# Mutating a nanobody against a Geomicrobium NIPSNAP domain-containing protein

Target, a NIPSNAP domain-containing protein from Geomicrobium: MQIFMEYKVHDDYVVDYERLMPHIKEAMKQFNVRNYRAYKAFDQPNLFVEMFEVTNQQEYEYVKSSRRDENEPVFGKLAPLITKPLANMNCWAFIEQMENN

Starting nanobody, numbered sequentially along the chain: QVQLVESGGGLVQAGGSLRLSCAASGFTFSTVRFHWYRQAPGKEREWVAAIRGNDSDTHYADSVKGRFTISRDNAKNTVYLQMNSLKPEDTAVYYCNVPYVDEELRYYNYWGQGTQVTVSA

Modelled complex:
Amino acid sequence: MQIFMEYKVHDDYVVDYERLMPHIKEAMKQFNVRNYRAYKAFDQPNLFVEMFEVTNQQEYEYVKSSRRDENEPVFGKLAPLITKPLANMNCWAFIEQMENN
Amino acid sequence: QVQLVESGGGLVQAGGSLRLSCAASGFTFSTVRFHWYRQAPGKEREWVAAIRGNDSDTHYADSVKGRFTISRDNAKNTVYLQMNSLKPEDTAVYYCNVPYVDEELRYYNYWGQGTQVTVSA
């Protein structure tokens, strides 16, 4: 499953966010995720997306609940930096359409 | 310093129950998360269950959901896996895992030695 986690960072906190991101990337290693990448939107100021793969819905739900929790030691530090409440951070899971390898 | 010791494995008939324990030593883990993993012979290690430290929220692999229950006792720094309705396919070495993040945001990944669970038909 291909996962997207998307959020906008407040203008005043972009530097704080950039300092936090290496720690978010490291903490993502505690999950069974593959091909983790973080992106800054080209067309929209301060919009960021994290992209990675999980095996199934249960692993997705575990990662999602952890990423949306303010009390997480690393992931919770994102809460004051983004424009939405962390509990409402955009999370989407996509399954590859109708292709056989 | 950090030690994770699994126990409670053994031989049990299908439909039976076992309770695994993971005792942690060398630190206080009130805010850390715990994982159970398992590895059957010739297979890759697979995630089984997780419990978060902050709210004790629990998550399960689909293959064990409804049959297994993870819990923690922070006073004893111990995590449990109650395994009910055991099946032969649950036969594996079960590992306790603690991904730990310190106050300086440094990441550590601790594993126990494992405990064998064998479920006979």

All structures and mutation effects described here were predicted computationally rather than measured.

## 1. Positions 33, 54 and 107

The first variant, with methionine in place of Arg33, lysine in place of Asn54 and aspartate in place of Tyr107, scored far below the starting nanobody. Originally, Arg33 in CDR1 hydrogen-bonded to target Gln30, Tyr62 and Ser66 and formed a salt bridge with Glu72. Asn54 in CDR2 hydrogen-bonded to target Asp69, and Tyr107 in CDR3 lay against target Glu26, Lys29 and Gln30. The variant could not be placed reliably, so its contacts were unknown. The starting sequence remained the working design.

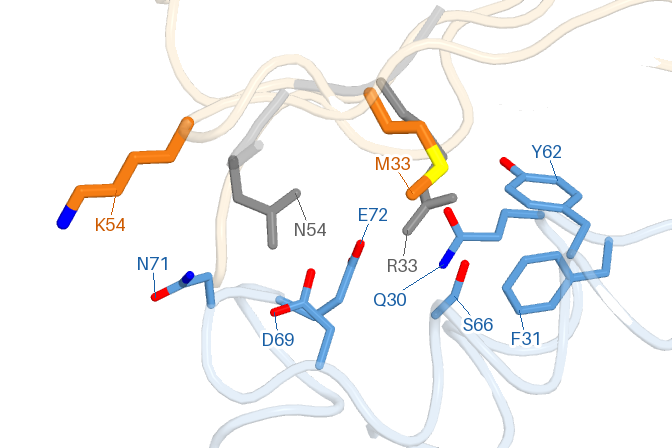
Methionine in place of Arg33 and lysine in place of Asn54, with old side chains gray, new ones orange and target residues, including Gln30, Tyr62 and Asp69, blue. These views use one predicted model apiece and draw its polar contacts as dashes; a bond that most other predictions lack is treated as absent in the text.

## 2. Positions 33, 105 and 107

With tyrosine in place of Arg33, arginine in place of Leu105 and histidine in place of Tyr107, the modelled interaction got much weaker. No dependable binding geometry emerged. Leu105 in CDR3 had rested against target His23 and Lys77, so arginine there may have met a like charge, although the mutations were not separated.

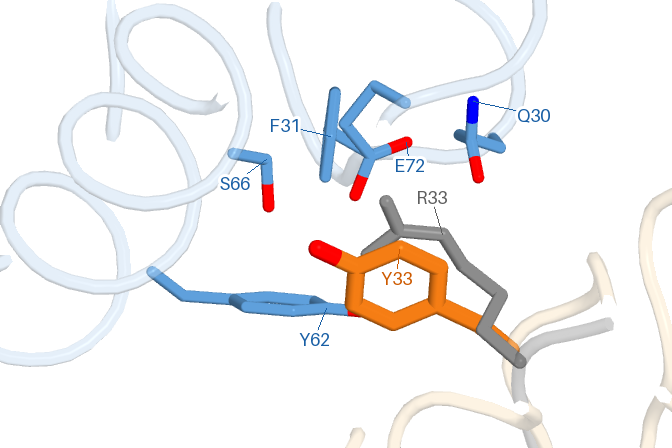
Tyrosine in place of Arg33, overlaid on the earlier design's pose beside target Gln30, Tyr62 and Glu72.

## 3. Positions 33, 57 and 107

Glutamine in place of Arg33, glutamate in place of Asp57 and isoleucine in place of Tyr107 came out far behind in the prediction. The complex was too uncertain to interpret. Asp57 in CDR2 had only grazed target Ser65, making the two more engaged positions likelier causes.

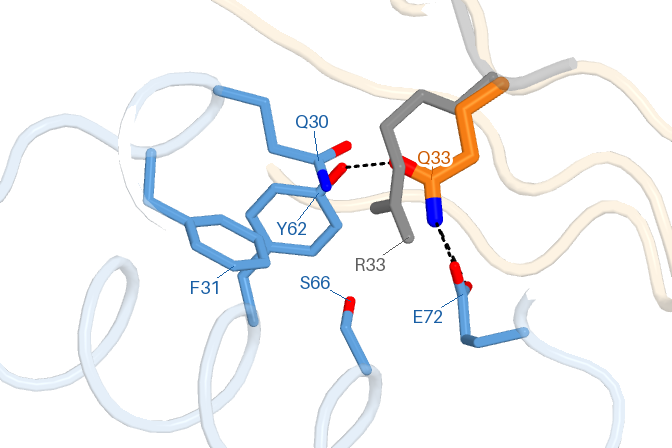
Glutamine in place of Arg33, with target Gln30, Tyr62 and Glu72.

## 4. Positions 50 and 105

Together, tryptophan in place of Ala50 and methionine in place of Leu105 were predicted to be very harmful. The small methyl group of Ala50 in CDR2 had sat against target Tyr62, where an indole ring might not fit. No trustworthy pose was available to check this, and methionine could also have contributed.

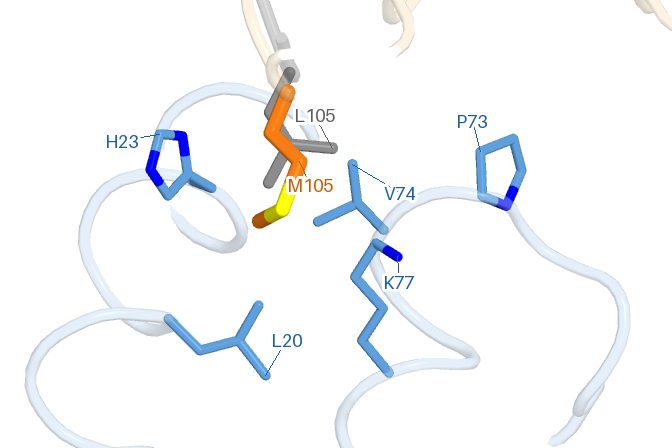
Methionine in place of Leu105, with target His23, Val74 and Lys77.

## 5. Positions 33 and 54

Asparagine in place of Arg33 and glycine in place of Asn54 scored about level with the working design, which was retained. Asn33 hydrogen-bonded to target Gln30 and Glu72, while Gly54 gave up the contacts with target Asp69 and Asn71. A positive charge at binder position 33 therefore appeared dispensable.

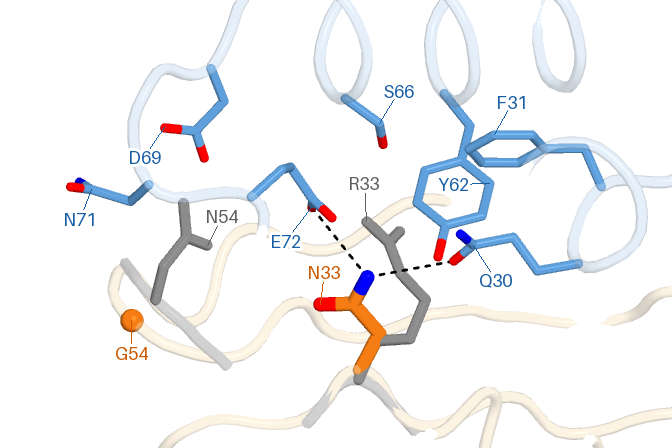
Asparagine in place of Arg33 and glycine in place of Asn54, with target Gln30, Asp69 and Glu72.

## 6. Positions 33 and 59

A variant with serine in place of Arg33 and glycine in place of His59 was predicted to bind far worse. It found no convincing position on the target. His59 in CDR2 had leaned on target Tyr62 and hydrogen-bonded to Ser65. Shortening both binder side chains may have left that tyrosine poorly enclosed.

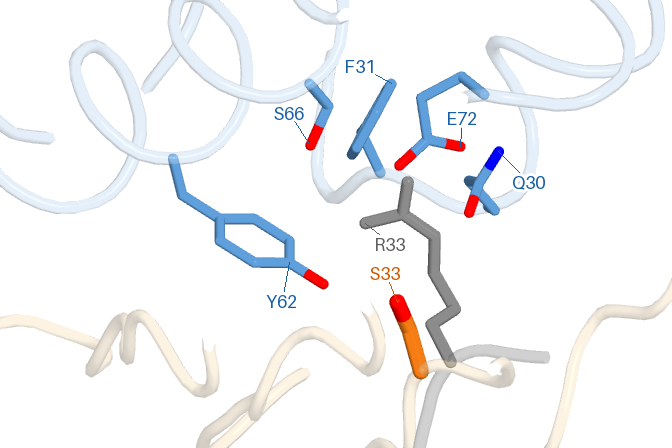
Serine in place of Arg33, with target Tyr62, Ser66 and Glu72.

## 7. Position 33

On its own, isoleucine in place of Arg33 made the modelled interaction much weaker. The binding geometry became uncertain. A branched hydrocarbon cannot hydrogen-bond to target Gln30 or Glu72, which plausibly explained why it fared differently from arginine and asparagine.

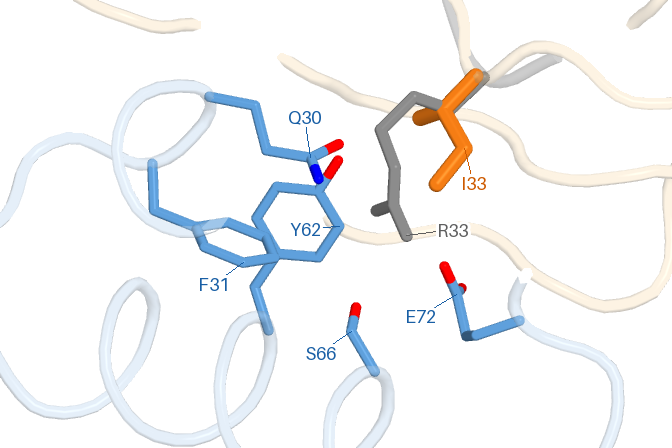
Isoleucine in place of Arg33, overlaid on the earlier design's pose beside target Gln30, Tyr62 and Glu72.

## 8. Positions 32, 57 and 109

Tyrosine in place of Val32, asparagine in place of Asp57 and isoleucine in place of Asn109 came out ahead in the prediction, and all three entered the working design. Ile109 in CDR3 settled against target Gln30, whereas Asn109 had made no lasting contact. Binder Arg33 stopped packing against that glutamine but kept its hydrogen bond. Neither Tyr32 nor Asn57 steadily touched the target, so Ile109 offered the most visible explanation, though it was not tested alone.

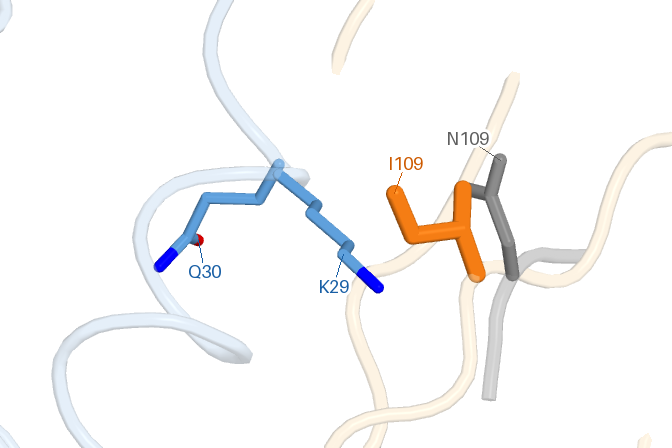
Isoleucine in place of Asn109, with target Lys29 and Gln30.

## 9. Positions 52, 105 and 107

The combination of phenylalanine in place of Arg52, glutamine in place of Leu105 and asparagine in place of Tyr107 scored far below the new working design. No reliable complex formed in the model. Arg52 in CDR2 had made a salt bridge with target Asp69, while Leu105 and Tyr107 had both covered target Val74. The mutations probably mismatched both areas, offering a nonpolar ring to an acid and polar amides to a hydrophobic patch.

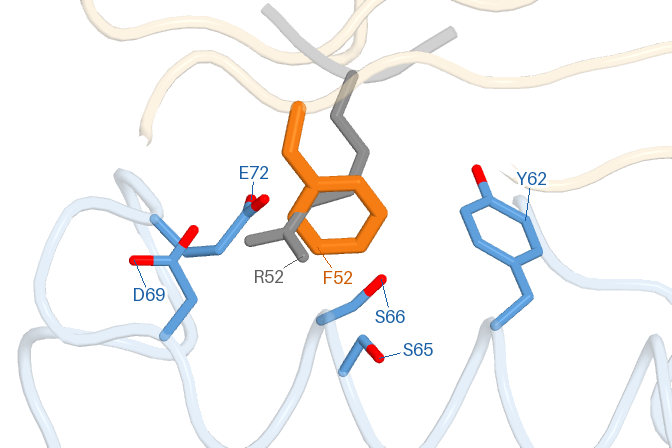
Phenylalanine in place of Arg52, with target Ser65, Asp69 and Glu72.

## 10. Positions 31 and 33

Arginine in place of Thr31 and asparagine in place of Arg33 were predicted to be harmless but brought no clear gain, and were not kept. Arg31, like the threonine, made no consistent target contact. Asn33 again hydrogen-bonded to target Gln30 and Glu72. Meanwhile, binder Arg52 picked up a hydrogen bond to target Ser66 and a salt bridge with Glu72, apparently taking over part of the removed arginine's role.

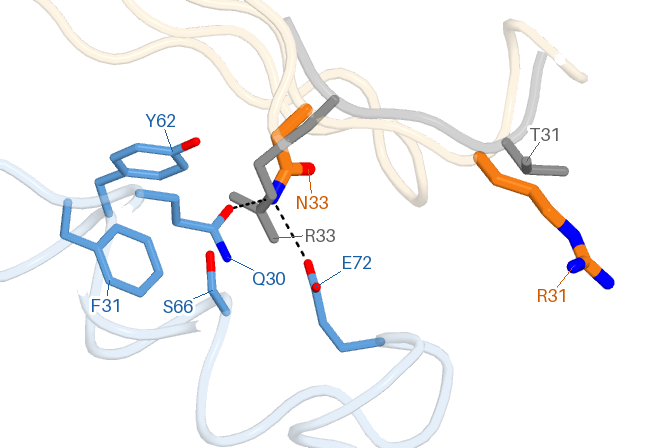
Arginine in place of Thr31 and asparagine in place of Arg33, with target Gln30, Tyr62 and Glu72.

## 11. Positions 104 and 109

With serine in place of Glu104 and phenylalanine in place of Ile109, the modelled interaction got stronger, and both CDR3 mutations were carried forward. Residue 104 only brushed target His23 before and after. Phe109 reached target Lys29 as well as Gln30, suggesting that its broad ring covered more of that helix, although removing the glutamate's charge could also have mattered.

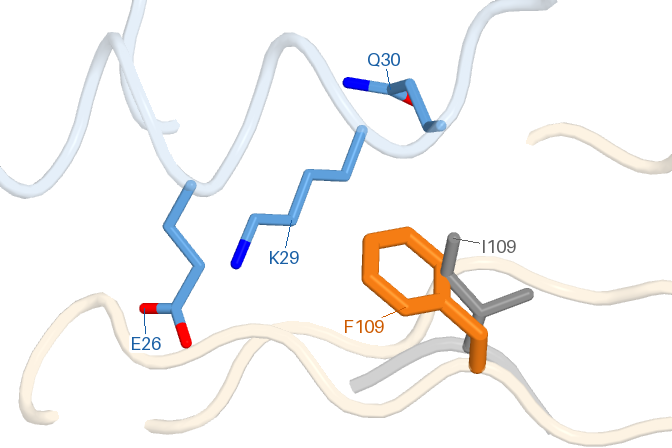
Phenylalanine in place of Ile109, with target Glu26, Lys29 and Gln30.

## 12. Positions 99 and 106

Tyrosine in place of Pro99 and tyrosine in place of Arg106 fell far behind in the prediction. Pro99 in CDR3 had rested on target Gln30. Tyr99 packed against target Lys29 and Gln30 and hydrogen-bonded to their backbone, while Tyr106 met target His23. Elsewhere, binder Arg52 and Asn54 lost hydrogen bonds to target Ser65 and Asp69, respectively, and binder Arg33 left target Phe31. The new rings may have gained local contacts at the expense of the overall fit.

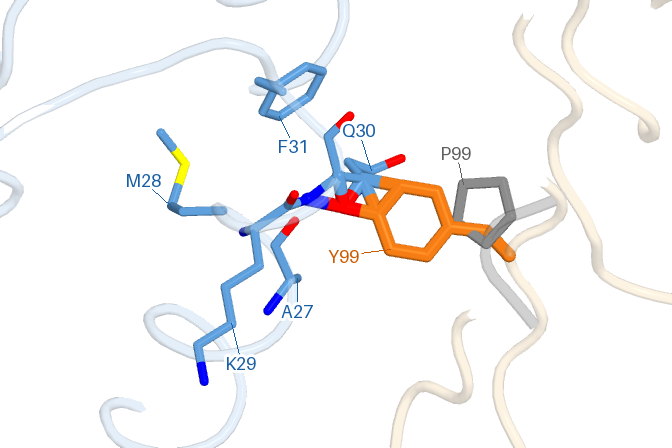
Tyrosine in place of Pro99, with target Lys29, Gln30 and Phe31.

## 13. Position 33

Asparagine in place of Arg33, now as a single mutation, scored above the working design and was adopted. Asn33 hydrogen-bonded to target Gln30 and Glu72 and still touched Tyr62. Binder Arg52 exchanged a hydrogen bond to target Ser65 for one to Ser66, and binder His59 gained one to the backbone of target Gln58.

The compact amide perhaps let CDR2 settle more closely. Its lack of benefit in variants 5 and 10 suggested that the effect depended on the accompanying mutations or the surrounding sequence.

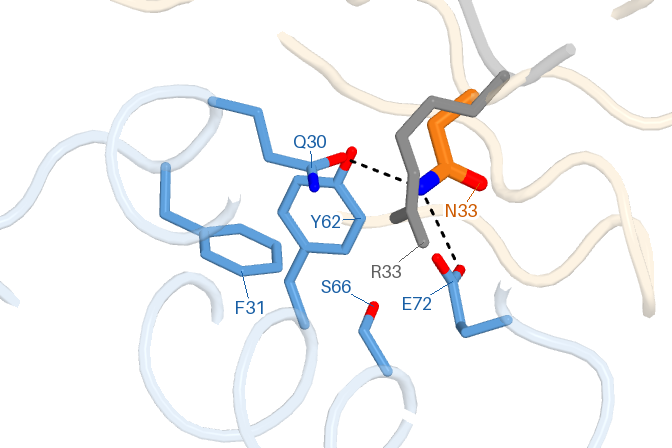
Asparagine in place of Arg33, with target Gln30, Tyr62, Ser66 and Glu72.

## 14. Position 99

Phenylalanine in place of Pro99 was predicted to be harmful. The ring reached target Glu26 and Ala27 in addition to Gln30. However, binder His35 lost contact with target Gln30, and binder Leu105 lost both its backbone hydrogen bond to target His23 and its packing against Val74. Other CDR3 contacts appeared but did not compensate. Proline's small, rigid ring may have held the loop in a more suitable shape.

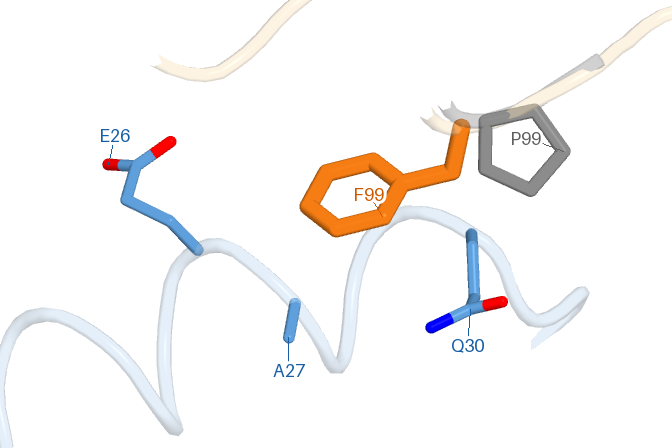
Phenylalanine in place of Pro99, with target Glu26, Ala27 and Gln30.

## 15. Positions 33 and 52

Carrying leucine in place of Asn33 and leucine in place of Arg52, this variant was predicted to bind much worse. Both leucines made only glancing contact. The hydrogen bonds of Asn33 disappeared, as did the salt bridges from Arg52 to target Asp69 and Glu72, probably leaving this acidic loop short of polar partners.

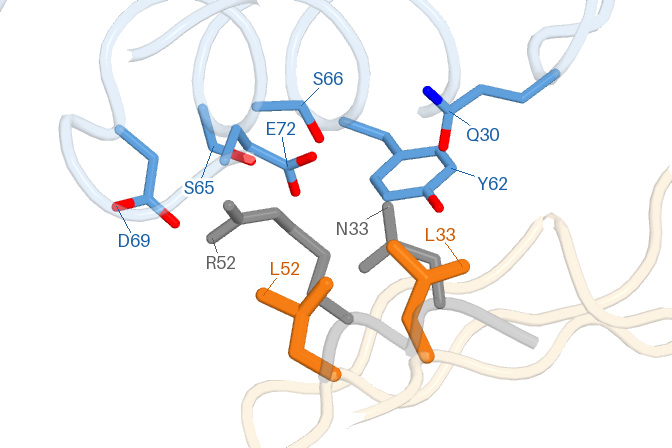
Leucine in place of both Asn33 and Arg52, with target Tyr62, Asp69 and Glu72.

## 16. Positions 52 and 109

Lysine in place of Arg52 and isoleucine in place of Phe109 scored far below the working design. Yet Lys52 kept the salt bridges to target Asp69 and Glu72, and Ile109 still met target Lys29 and Gln30. Binder Asn33 lost target Tyr62, binder His59 lost target Gln58, and binder Asp55 approached the like charge of target Asp69. These shifts did not clearly account for so large a drop.

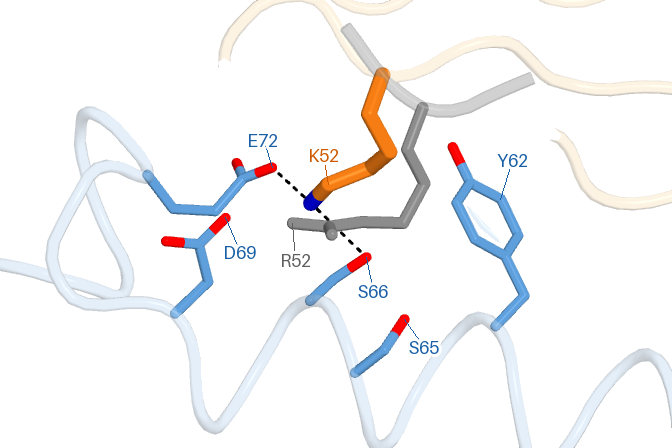
Lysine in place of Arg52, with target Ser66, Asp69 and Glu72.

## The final design and what the predictions favored

The best design came from variant 13: QVQLVESGGGLVQAGGSLRLSCAASGFTFSTYNFHWYRQAPGKEREWVAAIRGNDSNTHYADSVKGRFTISRDNAKNTVYLQMNSLKPEDTAVYYCNVPYVDESLRYYFYWGQGTQVTVSA

It carried Tyr32, Asn33, Asn57, Ser104 and Phe109 and scored far above the start, although its interface was predicted with only moderate confidence.

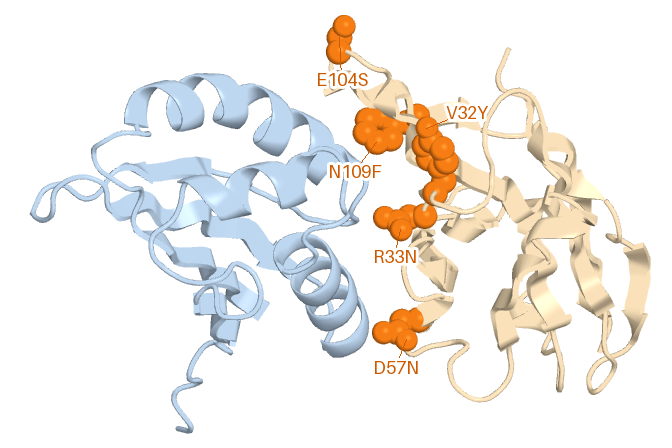
The final complex, with the target pale blue, the binder pale orange and side chains that differ from the start as orange spheres.

The predictions favored a polar centre on the binder: asparagine at 33 to bridge target Gln30 and Glu72, and arginine at 52 to pair with target Asp69 and Glu72. Binder His35, His59 and the small Ala50 surrounded target Tyr62. In CDR3, they favored proline at 99 and hydrophobic or aromatic side chains at 105, 107 and 109, covering the target helix from His23 to Gln30 along with Val74.

The clearest things to avoid, each modelled alone, were isoleucine at 33 and phenylalanine at 99. Combined mutations also argued, less directly, against bulk at 50, glycine at 59, polar replacements at 105 and 107, and replacing Arg52, even with lysine.